# Fitting a nanobody to a cupin domain

How can one binder satisfy both the charged and the greasy parts of a small site? The target here, a cupin type-2 domain-containing protein from Bacteroidota, presents a loop studded with charged side chains beside a patch of isoleucines and a tryptophan. Covering the patch calls for a good nonpolar fit, while covering the loop means replacing hydrogen bonds that its residues would otherwise make with water.

Target sequence: MKNTAKELQSIPIESTDINTIREVYNFTRTIEGKELSSFNLIRFIVNPDSLSDLDRHEAKEYWYFAKGNGLLYINGNEVQAKEGEVYFFDSLVTHQVKNLSHETNLEILSIWW

Starting nanobody: DVQLVESGGGLVQPGGSLRLSCAASGRTSSFYAVGWFRQAPGKAREFVVAINWNGDTEDAVSLEGRFTISRDNAKNTVYLQINSLRPEDTAVYYCASTSSFKSIDVSLEENYIYWGQGTLVTVSS

Folding the sequences together gives this model.
């Protein structure tokens, strides 16, 4: 079975204090003449002692904690998020994370659609 | 984390024009899409026009192109030019910003996290 990927795109990454690097990938696949639903992939970093931007949007999103731990706020409620865990944010659920480490980056892989 | 301040409101005669400004400060890395909304006395707040960080715009069809939005990313400022003003345009005008490019429907008020305090536009003879 072959999947056809469309051209990967990136968006400008601007960091003023907290999020250093974002990479955005858009994937569209066609199997047997039918186009599968697309999704986007972002990798981002939260610096030590830093708080990510507060976010809320209609797109649905998963966060995979690829490296490090954080204090995750979901609609303002605190959750201790650990490396290897996955969290789901349904449409318009606010989300934000604090990197509690003083020395190492928190790295999150996000999938959203 | 973003503070928005509107300015430029005032009293104007029908047929006149006004230019509103929305200046952002703070974590301006979250200043992605900017929308203008308005609320007339006794009415629900309604979408007017929005501009994405890349310059693409969307306006409410009912406003017949009288509202033009532009942005100056170097100054973190968005402008709203209102032409051919009518008495029904009298409202408090609010500037608002989304936090990310993941907000697909820029006309949807719920996608806007940051809001200014509003500036009053009064159109009367």
């Amino acid at each position: 079975m072959k999947n056809t990927a469309k051209e990967l795109q990136s968006i400008p990454i601007e960091s003023t204090d907290i999020n250093t690097i974002r990479e955005v990938y858009n994937f569209t696949r066609t199997i047997e003449g039918k186009e599968l639903s697309s999704f986007n992939l972002i990798r981002f970093i939260v610096n030590p002692d830093s708080l990510s931007d507060l976010d809320r949007h209609e797109a649905k999103e998963y966060w995979y904690f690829a490296k490090g731990n954080g204090l995750l706020y979901i609609n303002g409620n605190e959750v201790q998020a650990k490396e290897g865990e996955v969290y789901f944010f349904d449409s318009l659920v606010t989300h934000q994370v604090k990197n509690l480490s003083h020395e190492t980056n928190l790295e999150i892989l996000s999938i959203w659609w | 984390d973003v503070q928005l301040v509107e300015s430029g409101g005032g009293l104007v005669q029908p047929g006149g024009s006004l230019r509103l400004s929305c200046a952002a400060s703070g974590r301006t890395s979250s200043f992605y899409a900017v929308g203008w909304f308005r609320q007339a006395p006794g009415k629900a707040r309604e979408f007017v026009v929005a501009i994405n960080w890349n310059g693409d715009t969307e306006d409410a069809v009912s406003l017949e192109g009288r509202f033009t939005i532009s942005r100056d990313n170097a100054k973190n400022t968005v402008y709203l030019q209102i032409n051919s003003l009518r008495p029904e345009d009298t409202a408090v005008y609010y500037c608002a910003s989304t936090s990310s490019f993941k907000s697909i429907d820029v006309s949807l008020e719920e996608n806007y996290i940051y809001w200014g305090q509003g500036t009053l536009v009064t159109v009367s003879s």

All structures and binding effects below are computed estimates that await experimental confirmation. Residues are numbered sequentially along each chain, without an antibody numbering scheme.

The starting binder makes most of its contacts through CDR3, its third variable loop, which runs along target residues Leu54 to Glu58 and reaches target Ile42 and Trp112. CDR1 adds contacts around target Asp53. Each mutant is built on the best design so far, called the baseline, and every edit is to the binder.

1. S100K puts a long, positive lysine in place of CDR3's Ser100, which hydrogen bonds to target Asp55. The binder ends up with worse predicted binding, so the baseline stands. The mutant has no reliable pose, but lysine may be too long for this spot, even with a charge that complements the aspartate.

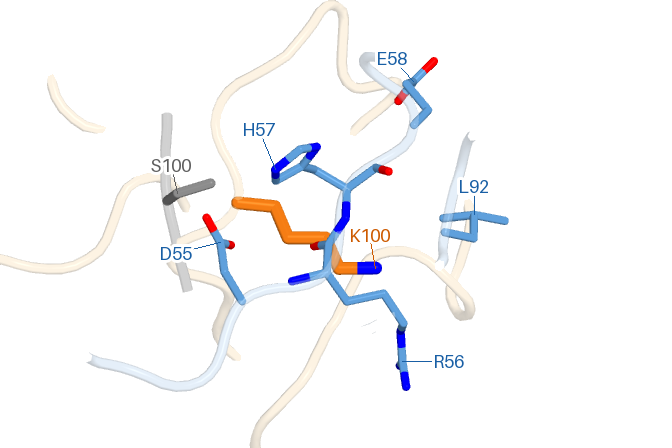
S100K is overlaid on the baseline pose near target Asp55, Arg56 and His57, with the old side chain gray, the new one orange and target residues blue. Throughout, dashed lines are the polar contacts of just the one model drawn; the text goes by what most predictions agree on, which may be fewer bonds.

2. Y32K, S99N and S100M come together. In CDR1, Tyr32 has no stable contact, while both CDR3 serines hydrogen bond to target Asp55, and Ser99 also bonds to the backbone of target Leu54 and Arg56. Following these edits, the binder is predicted to bind more weakly. It cannot be placed with confidence. Crowding at the serine positions is plausible, though no single edit can be blamed.

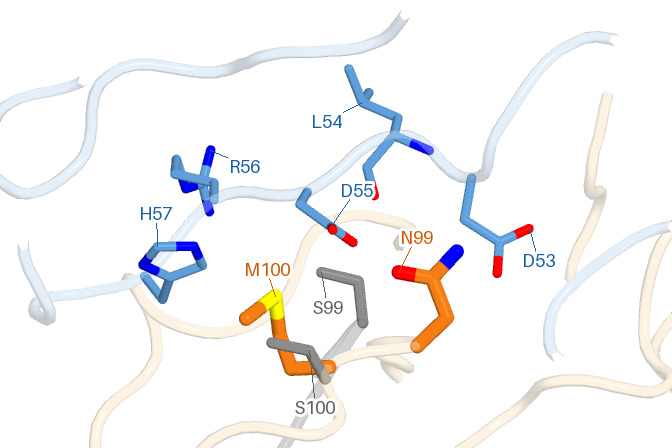
S99N and S100M are shown along target residues Asp53 to His57.

3. I104D swaps a greasy CDR3 side chain, which has no lasting contact with the target, for a small acid. With this edit, the target is expected to find the binder a tighter partner, and the mutant becomes the baseline. Binder Asp104 makes no lasting contact either, so the contacts do not explain the gain.

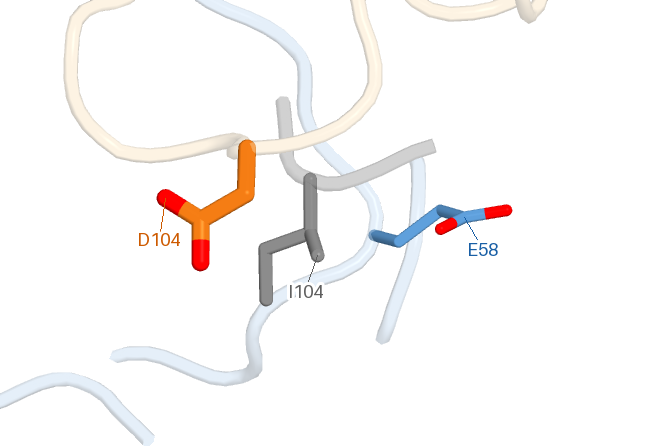
I104D is shown with target Glu58.

4. F31W in CDR1 joins S103A and L108H in CDR3. Binder Phe31 has no consistent partner, while Ser103 only grazes target His57 and Leu108 grazes target Glu58. The predicted outcome for engagement is an improvement, and all three edits are kept. Binder Trp31 now rests against target Ile11 and Ile13, and His108 packs against target Glu58 and hydrogen bonds to it. Binder Asn111 gains a bond to that glutamate too. A broader ring on nonpolar surface and a polar partner for an acid could both help, but their effects cannot be separated.

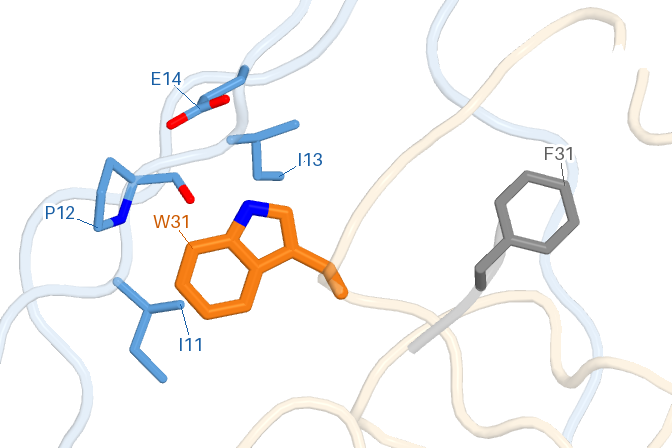
F31W is shown beside target Ile11, Pro12, Ile13 and Glu14, with the old binder overlaid on the new pose.

5. R27H replaces a CDR1 arginine that forms salt bridges with target Asp17 and Asp53 and leans on target Ile18. If it is introduced, the computed verdict is little change, and the baseline stays. Binder His27 holds no steady contact, but its neighbor Thr28 picks up a hydrogen bond to target Asp53. That may compensate, or the salt bridges may have been worth little.

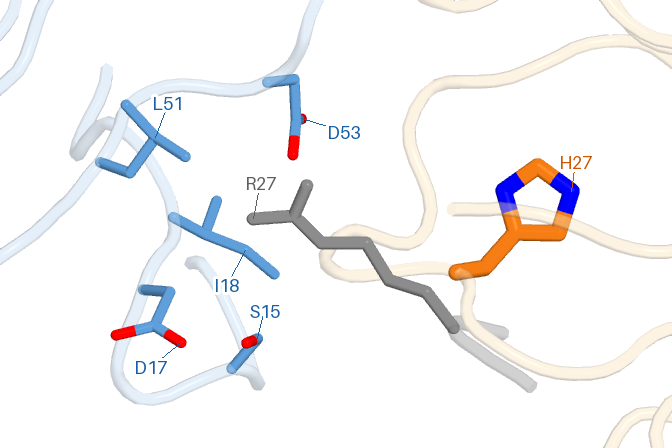
R27H is shown near target Asp17, Ile18 and Asp53.

6. K102S shortens a CDR3 lysine that lies against target His57 and Trp112 and forms a salt bridge with target Glu61. Modelling places this mutant about level with the baseline, and it is not adopted. Serine still touches both rings and hydrogen bonds to the glutamate, which suggests that a positive charge is dispensable here.

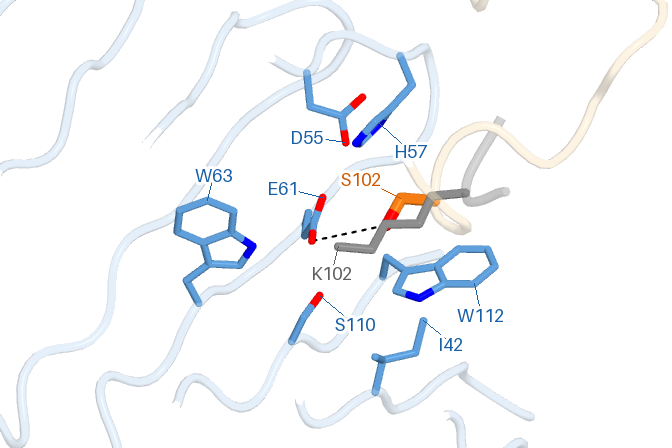
K102S is shown among target His57, Glu61, Trp63 and Trp112.

7. S99N, S100E and N111D alter three hydrogen-bonding residues in CDR3. The serines engage target Asp55, and the asparagine holds both the side chain and backbone of target Glu58. The binder ends up far worse in predicted binding. No trustworthy pose emerges, but adding acids beside two target acids could well cause repulsion.

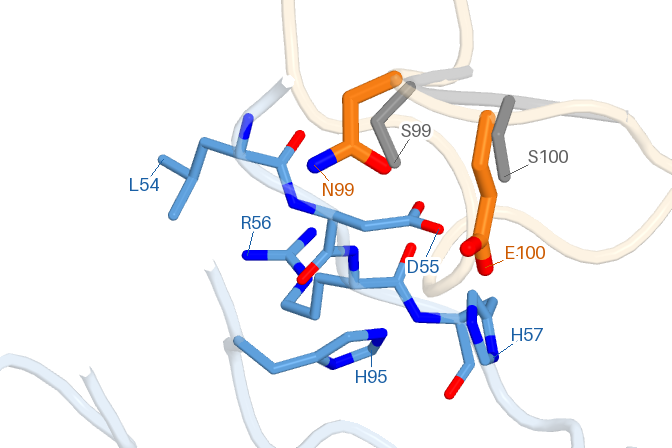
S99N and S100E are overlaid on the baseline pose near target Leu54, Asp55, Arg56 and His57.

8. S100Q, F101L and A103I all fall in CDR3. Binder Ser100 bonds to target Asp55, Phe101 nestles among target Ile21, Ile42 and Trp112, and Ala103 brushes target His57. Following these edits, modelled binding is much weaker. The glutamine fails to keep the hydrogen bond, the leucine only skims target Arg22, Val24 and Trp112, and the isoleucine remains a marginal contact. Polar and nonpolar losses probably both contribute.

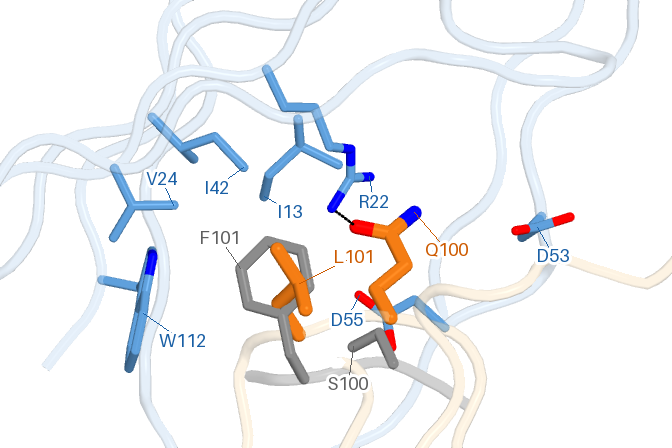
F101L and S100Q are shown with target Val24, Ile42, Asp55 and Trp112.

9. N111K places a positive charge where CDR3's Asn111 hydrogen bonds to the backbone and side chain of target Glu58. The target is predicted to find this mutant a looser partner. Lysine forms a salt bridge with the glutamate, but the asparagine's hydrogen bonds are gone. Their precise fit seems to matter more than charge attraction.

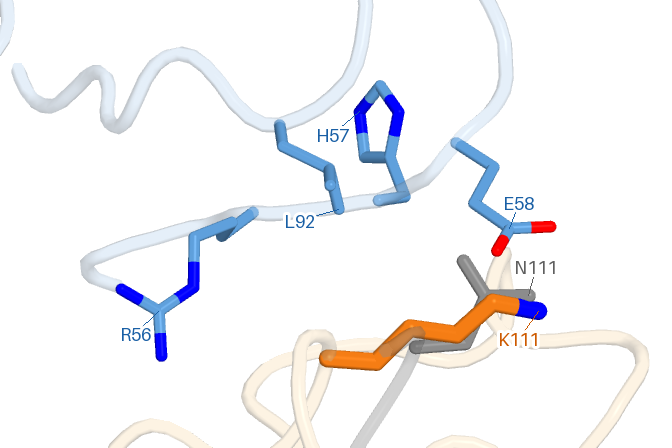
N111K is shown near target Arg56, His57, Glu58 and Leu92.

10. S100H, K102H and I113Y bring three rings into CDR3. The serine bonds to target Asp55, the lysine contacts target His57, Glu61 and Trp112, and the isoleucine touches target Leu54. The computed outcome is a large loss. The pose shifts, with binder His100 now against target His57, Ala59 and Trp112, and binder His102 left without a steady partner. The tyrosine meets target Leu54 and Arg56, but binder Phe101 leaves target Ile42. The rings together may push the loop out of register.

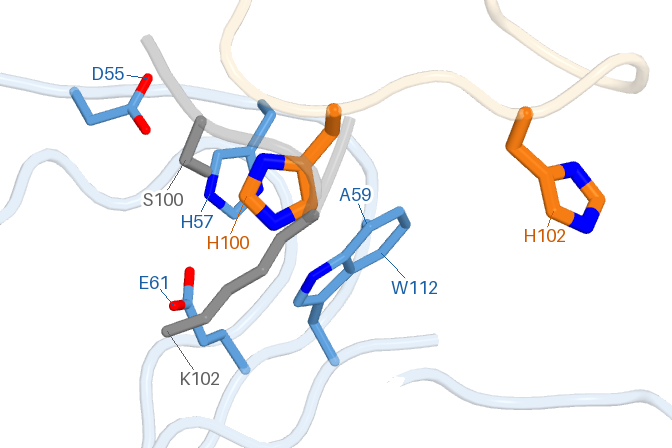
K102H and S100H are shown near target Asp55, His57, Glu61 and Trp112, with the old binder overlaid on the new pose.

11. I113L moves the branch point of a CDR3 side chain that rests on target Leu54. If it is introduced, the predicted verdict is improvement, and this mutant becomes the baseline. Leucine touches both target Leu54 and Arg56. Since size and greasiness hardly change, the likely benefit is a shape better matched to those side chains.

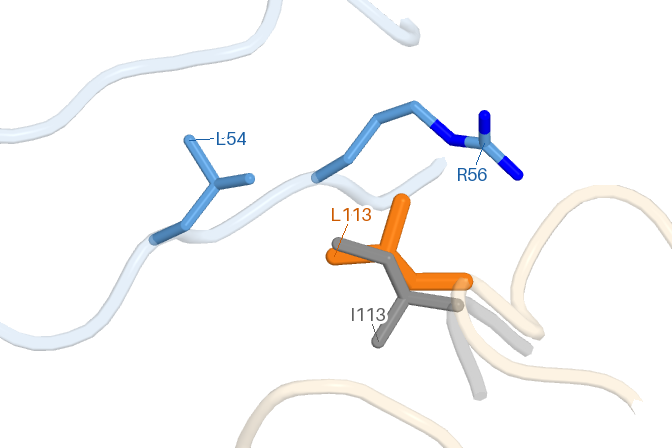
I113L is shown beside target Leu54 and Arg56.

12. S99R, F101I and K102W rework CDR3. The serine bonds to target Asp55 and the Arg56 backbone, the phenylalanine sits among target Ile11, Ile21, Ile42 and Trp112, and the lysine pairs with target Glu61. The prediction places this mutant far below the baseline. Its pose is too uncertain to interpret, although added bulk on either side of a lost aromatic ring could spoil the fit.

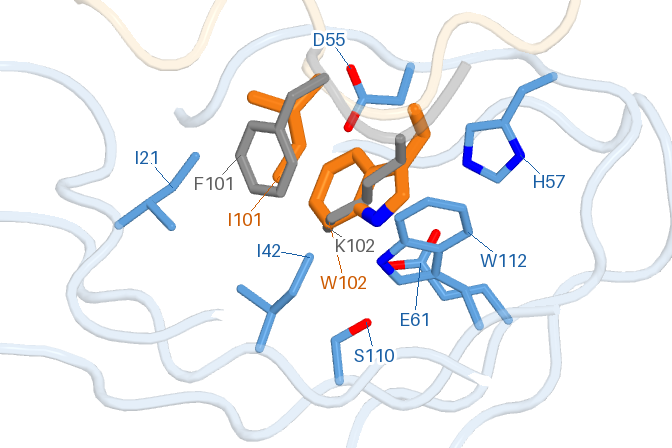
K102W and F101I are shown with target Ile21, Ile42, His57, Glu61 and Trp112.

13. F101W enlarges the CDR3 ring lodged among target Ile11, Ile21, Ile42 and Trp112. The binder ends up with far worse computed binding. Tryptophan keeps those neighbors and adds target Val24, yet binder Trp31 loses target Ile11 and Pro12, and binder Ser99 loses its bond to the target Arg56 backbone. The larger ring may displace its surroundings, at a cost that new contacts elsewhere do not repay.

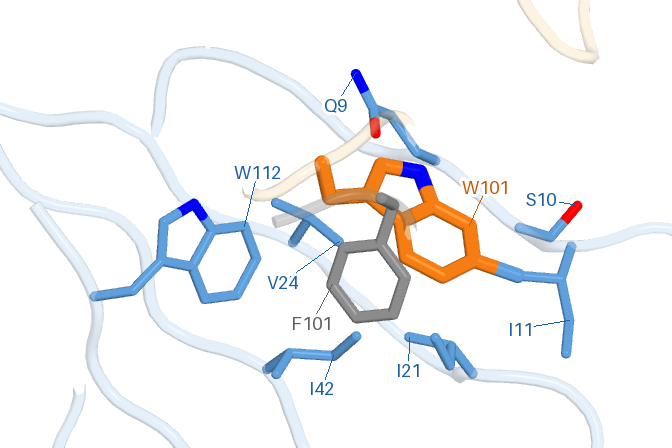
F101W is shown among target Ile11, Ile21, Val24, Ile42 and Trp112, with the old binder overlaid on the new pose.

14. N111D turns the CDR3 amide that bonds to target Glu58 into an acid of nearly the same shape. Following this edit, the binder is expected to bind much more weakly. Aspartate keeps the backbone hydrogen bond but loses the one to the glutamate's side chain, and two negative charges now sit close together. Trading a hydrogen bond donor for repulsion probably explains the drop.

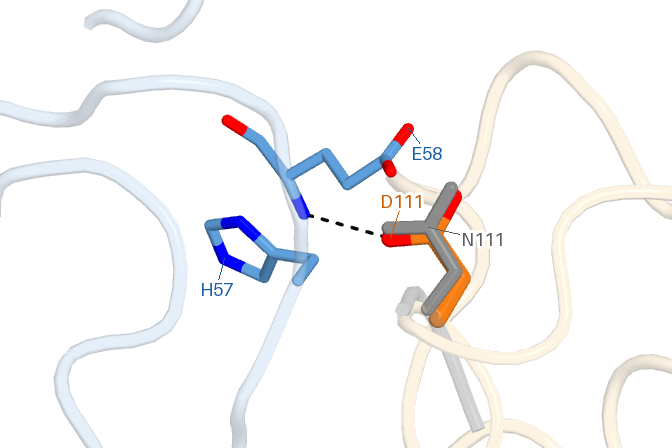
N111D is shown beside target His57 and Glu58.

15. S100A removes just the hydroxyl with which CDR3's Ser100 can bond to target Asp55. The target is predicted to find this mutant a far looser partner. Alanine makes no stable contact, and binder Phe101 slips off target Ile42. Extra bulk cannot be the cause here, so the hydroxyl itself appears important.

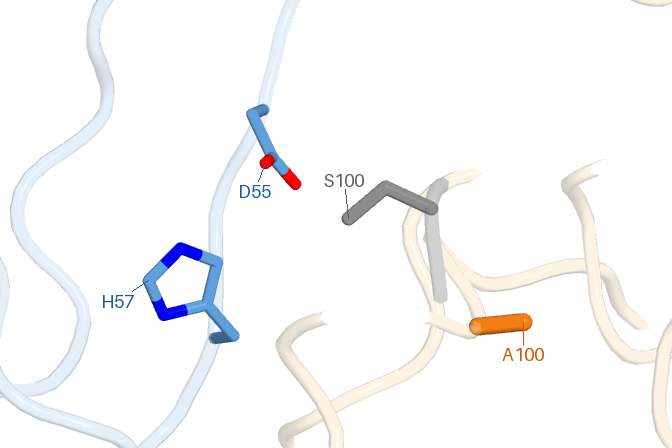
S100A is shown with target Asp55 and His57.

16. S29R installs arginine at a CDR1 position with no regular target contact. The modelled outcome is essentially no change, so the serine stays. Arginine forms salt bridges with target Asp17 and Asp53, but such pairs may barely repay the cost of shedding water and immobilizing a flexible side chain.

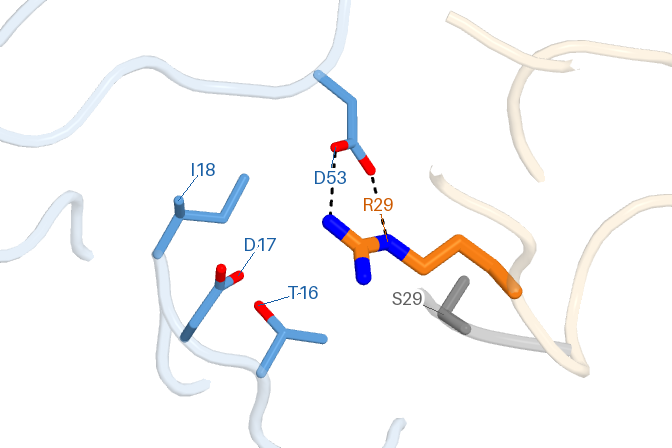
S29R is shown near target Asp17, Ile18 and Asp53.

17. S100E, F101Y and A103V change CDR3's serine at target Asp55, its phenylalanine in the nonpolar patch and its alanine near target His57. If they are introduced, the predicted verdict is severe impairment. No dependable pose is available. An acid facing an acid and a hydroxyl entering greasy surroundings are both possible causes.

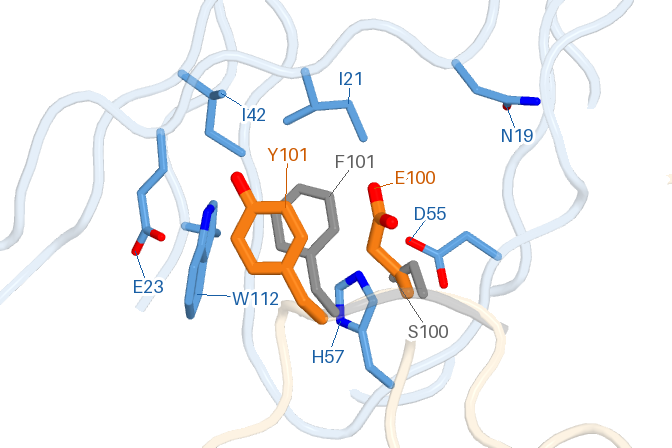
F101Y and S100E are shown with target Ile21, Ile42, Asp55 and Trp112.

18. N54Y in CDR2 accompanies S99H and E110Y in CDR3. Binder Asn54 has no settled contact, Ser99 bonds to target Asp55 and the Arg56 backbone, and binder Glu110 lies against target Leu92 and the like-charged Glu58. Modelling puts this mutant far below the baseline. Binder Tyr54 finds no partner, while Tyr110 keeps target Leu92 and removes the charge conflict. The histidine moves to target Asp53 and the Leu54 backbone, and binder Trp31 loses packing. Giving up the serine's bonds may outweigh any relief, though the edits are not separated.

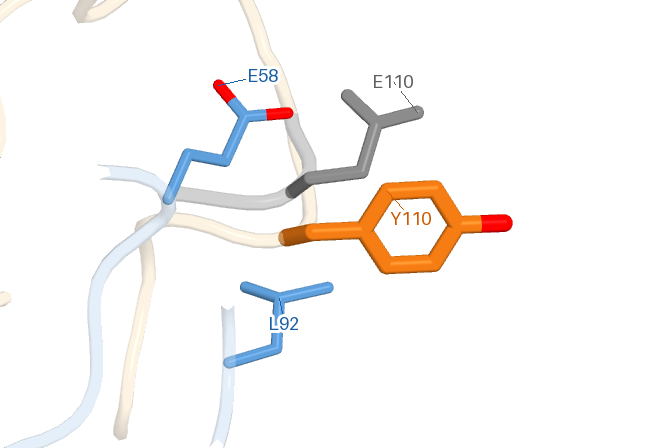
E110Y is shown beside target Glu58 and Leu92.

19. Y114N replaces a CDR3 tyrosine that only brushes target Leu54. The binder ends up worse in predicted binding, and the edit is dropped. Asparagine makes no steady contact, and binder Trp31 loses target Ile11 and Pro12. The tyrosine's slight contact hardly explains this, so its ring may instead support the loop's shape.

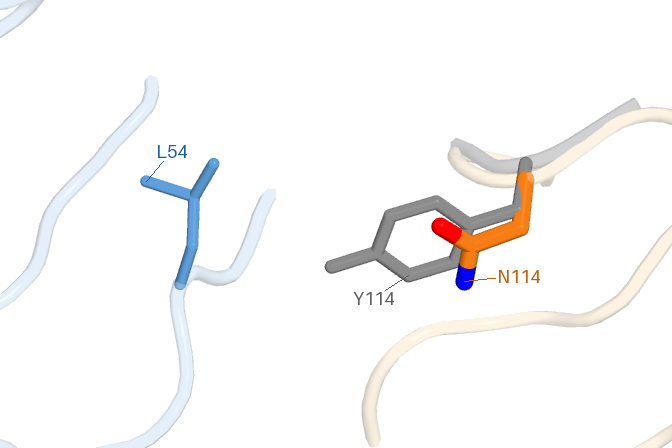
Y114N is shown with target Leu54.

The best design is mutant 11, which carries F31W, S103A, I104D, L108H and I113L. It is predicted to bind far better than the starting nanobody, with moderate confidence in the modelled interface.

Final sequence: DVQLVESGGGLVQPGGSLRLSCAASGRTSSWYAVGWFRQAPGKAREFVVAINWNGDTEDAVSLEGRFTISRDNAKNTVYLQINSLRPEDTAVYYCASTSSFKADDVSHEENYLYWGQGTLVTVSS

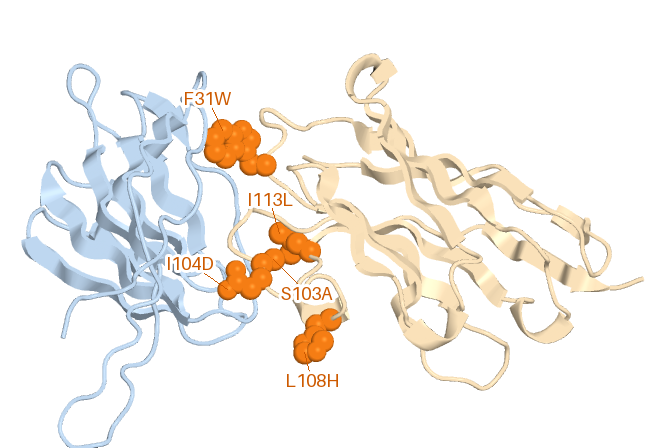
The final complex is shown with the target pale blue, the binder pale orange and side chains that differ from the start as orange spheres.

The predictions favor a closely fitted CDR3. On the binder, that means serine at 100 for target Asp55, phenylalanine at 101 for the nonpolar patch, and asparagine at 111 for target Glu58. Serine at 99 also looks worth keeping, though it was only changed alongside other residues. Either lysine or serine at 102 can serve target Glu61, and leucine at 113 suits target Leu54 and Arg56. Binder Trp31, Ala103 and His108 are favored as a group, and Asp104 for reasons the contacts do not reveal.

The predictions argue against losing the hydroxyl at binder position 100, enlarging 101 to tryptophan, placing either charge at 111 or trading the ring at 114 for asparagine. Salt bridges from CDR1 to target Asp17 and Asp53 make little computed difference. This target appears to reward well-placed hydrogen bonds and side chains of matching size more than added charge.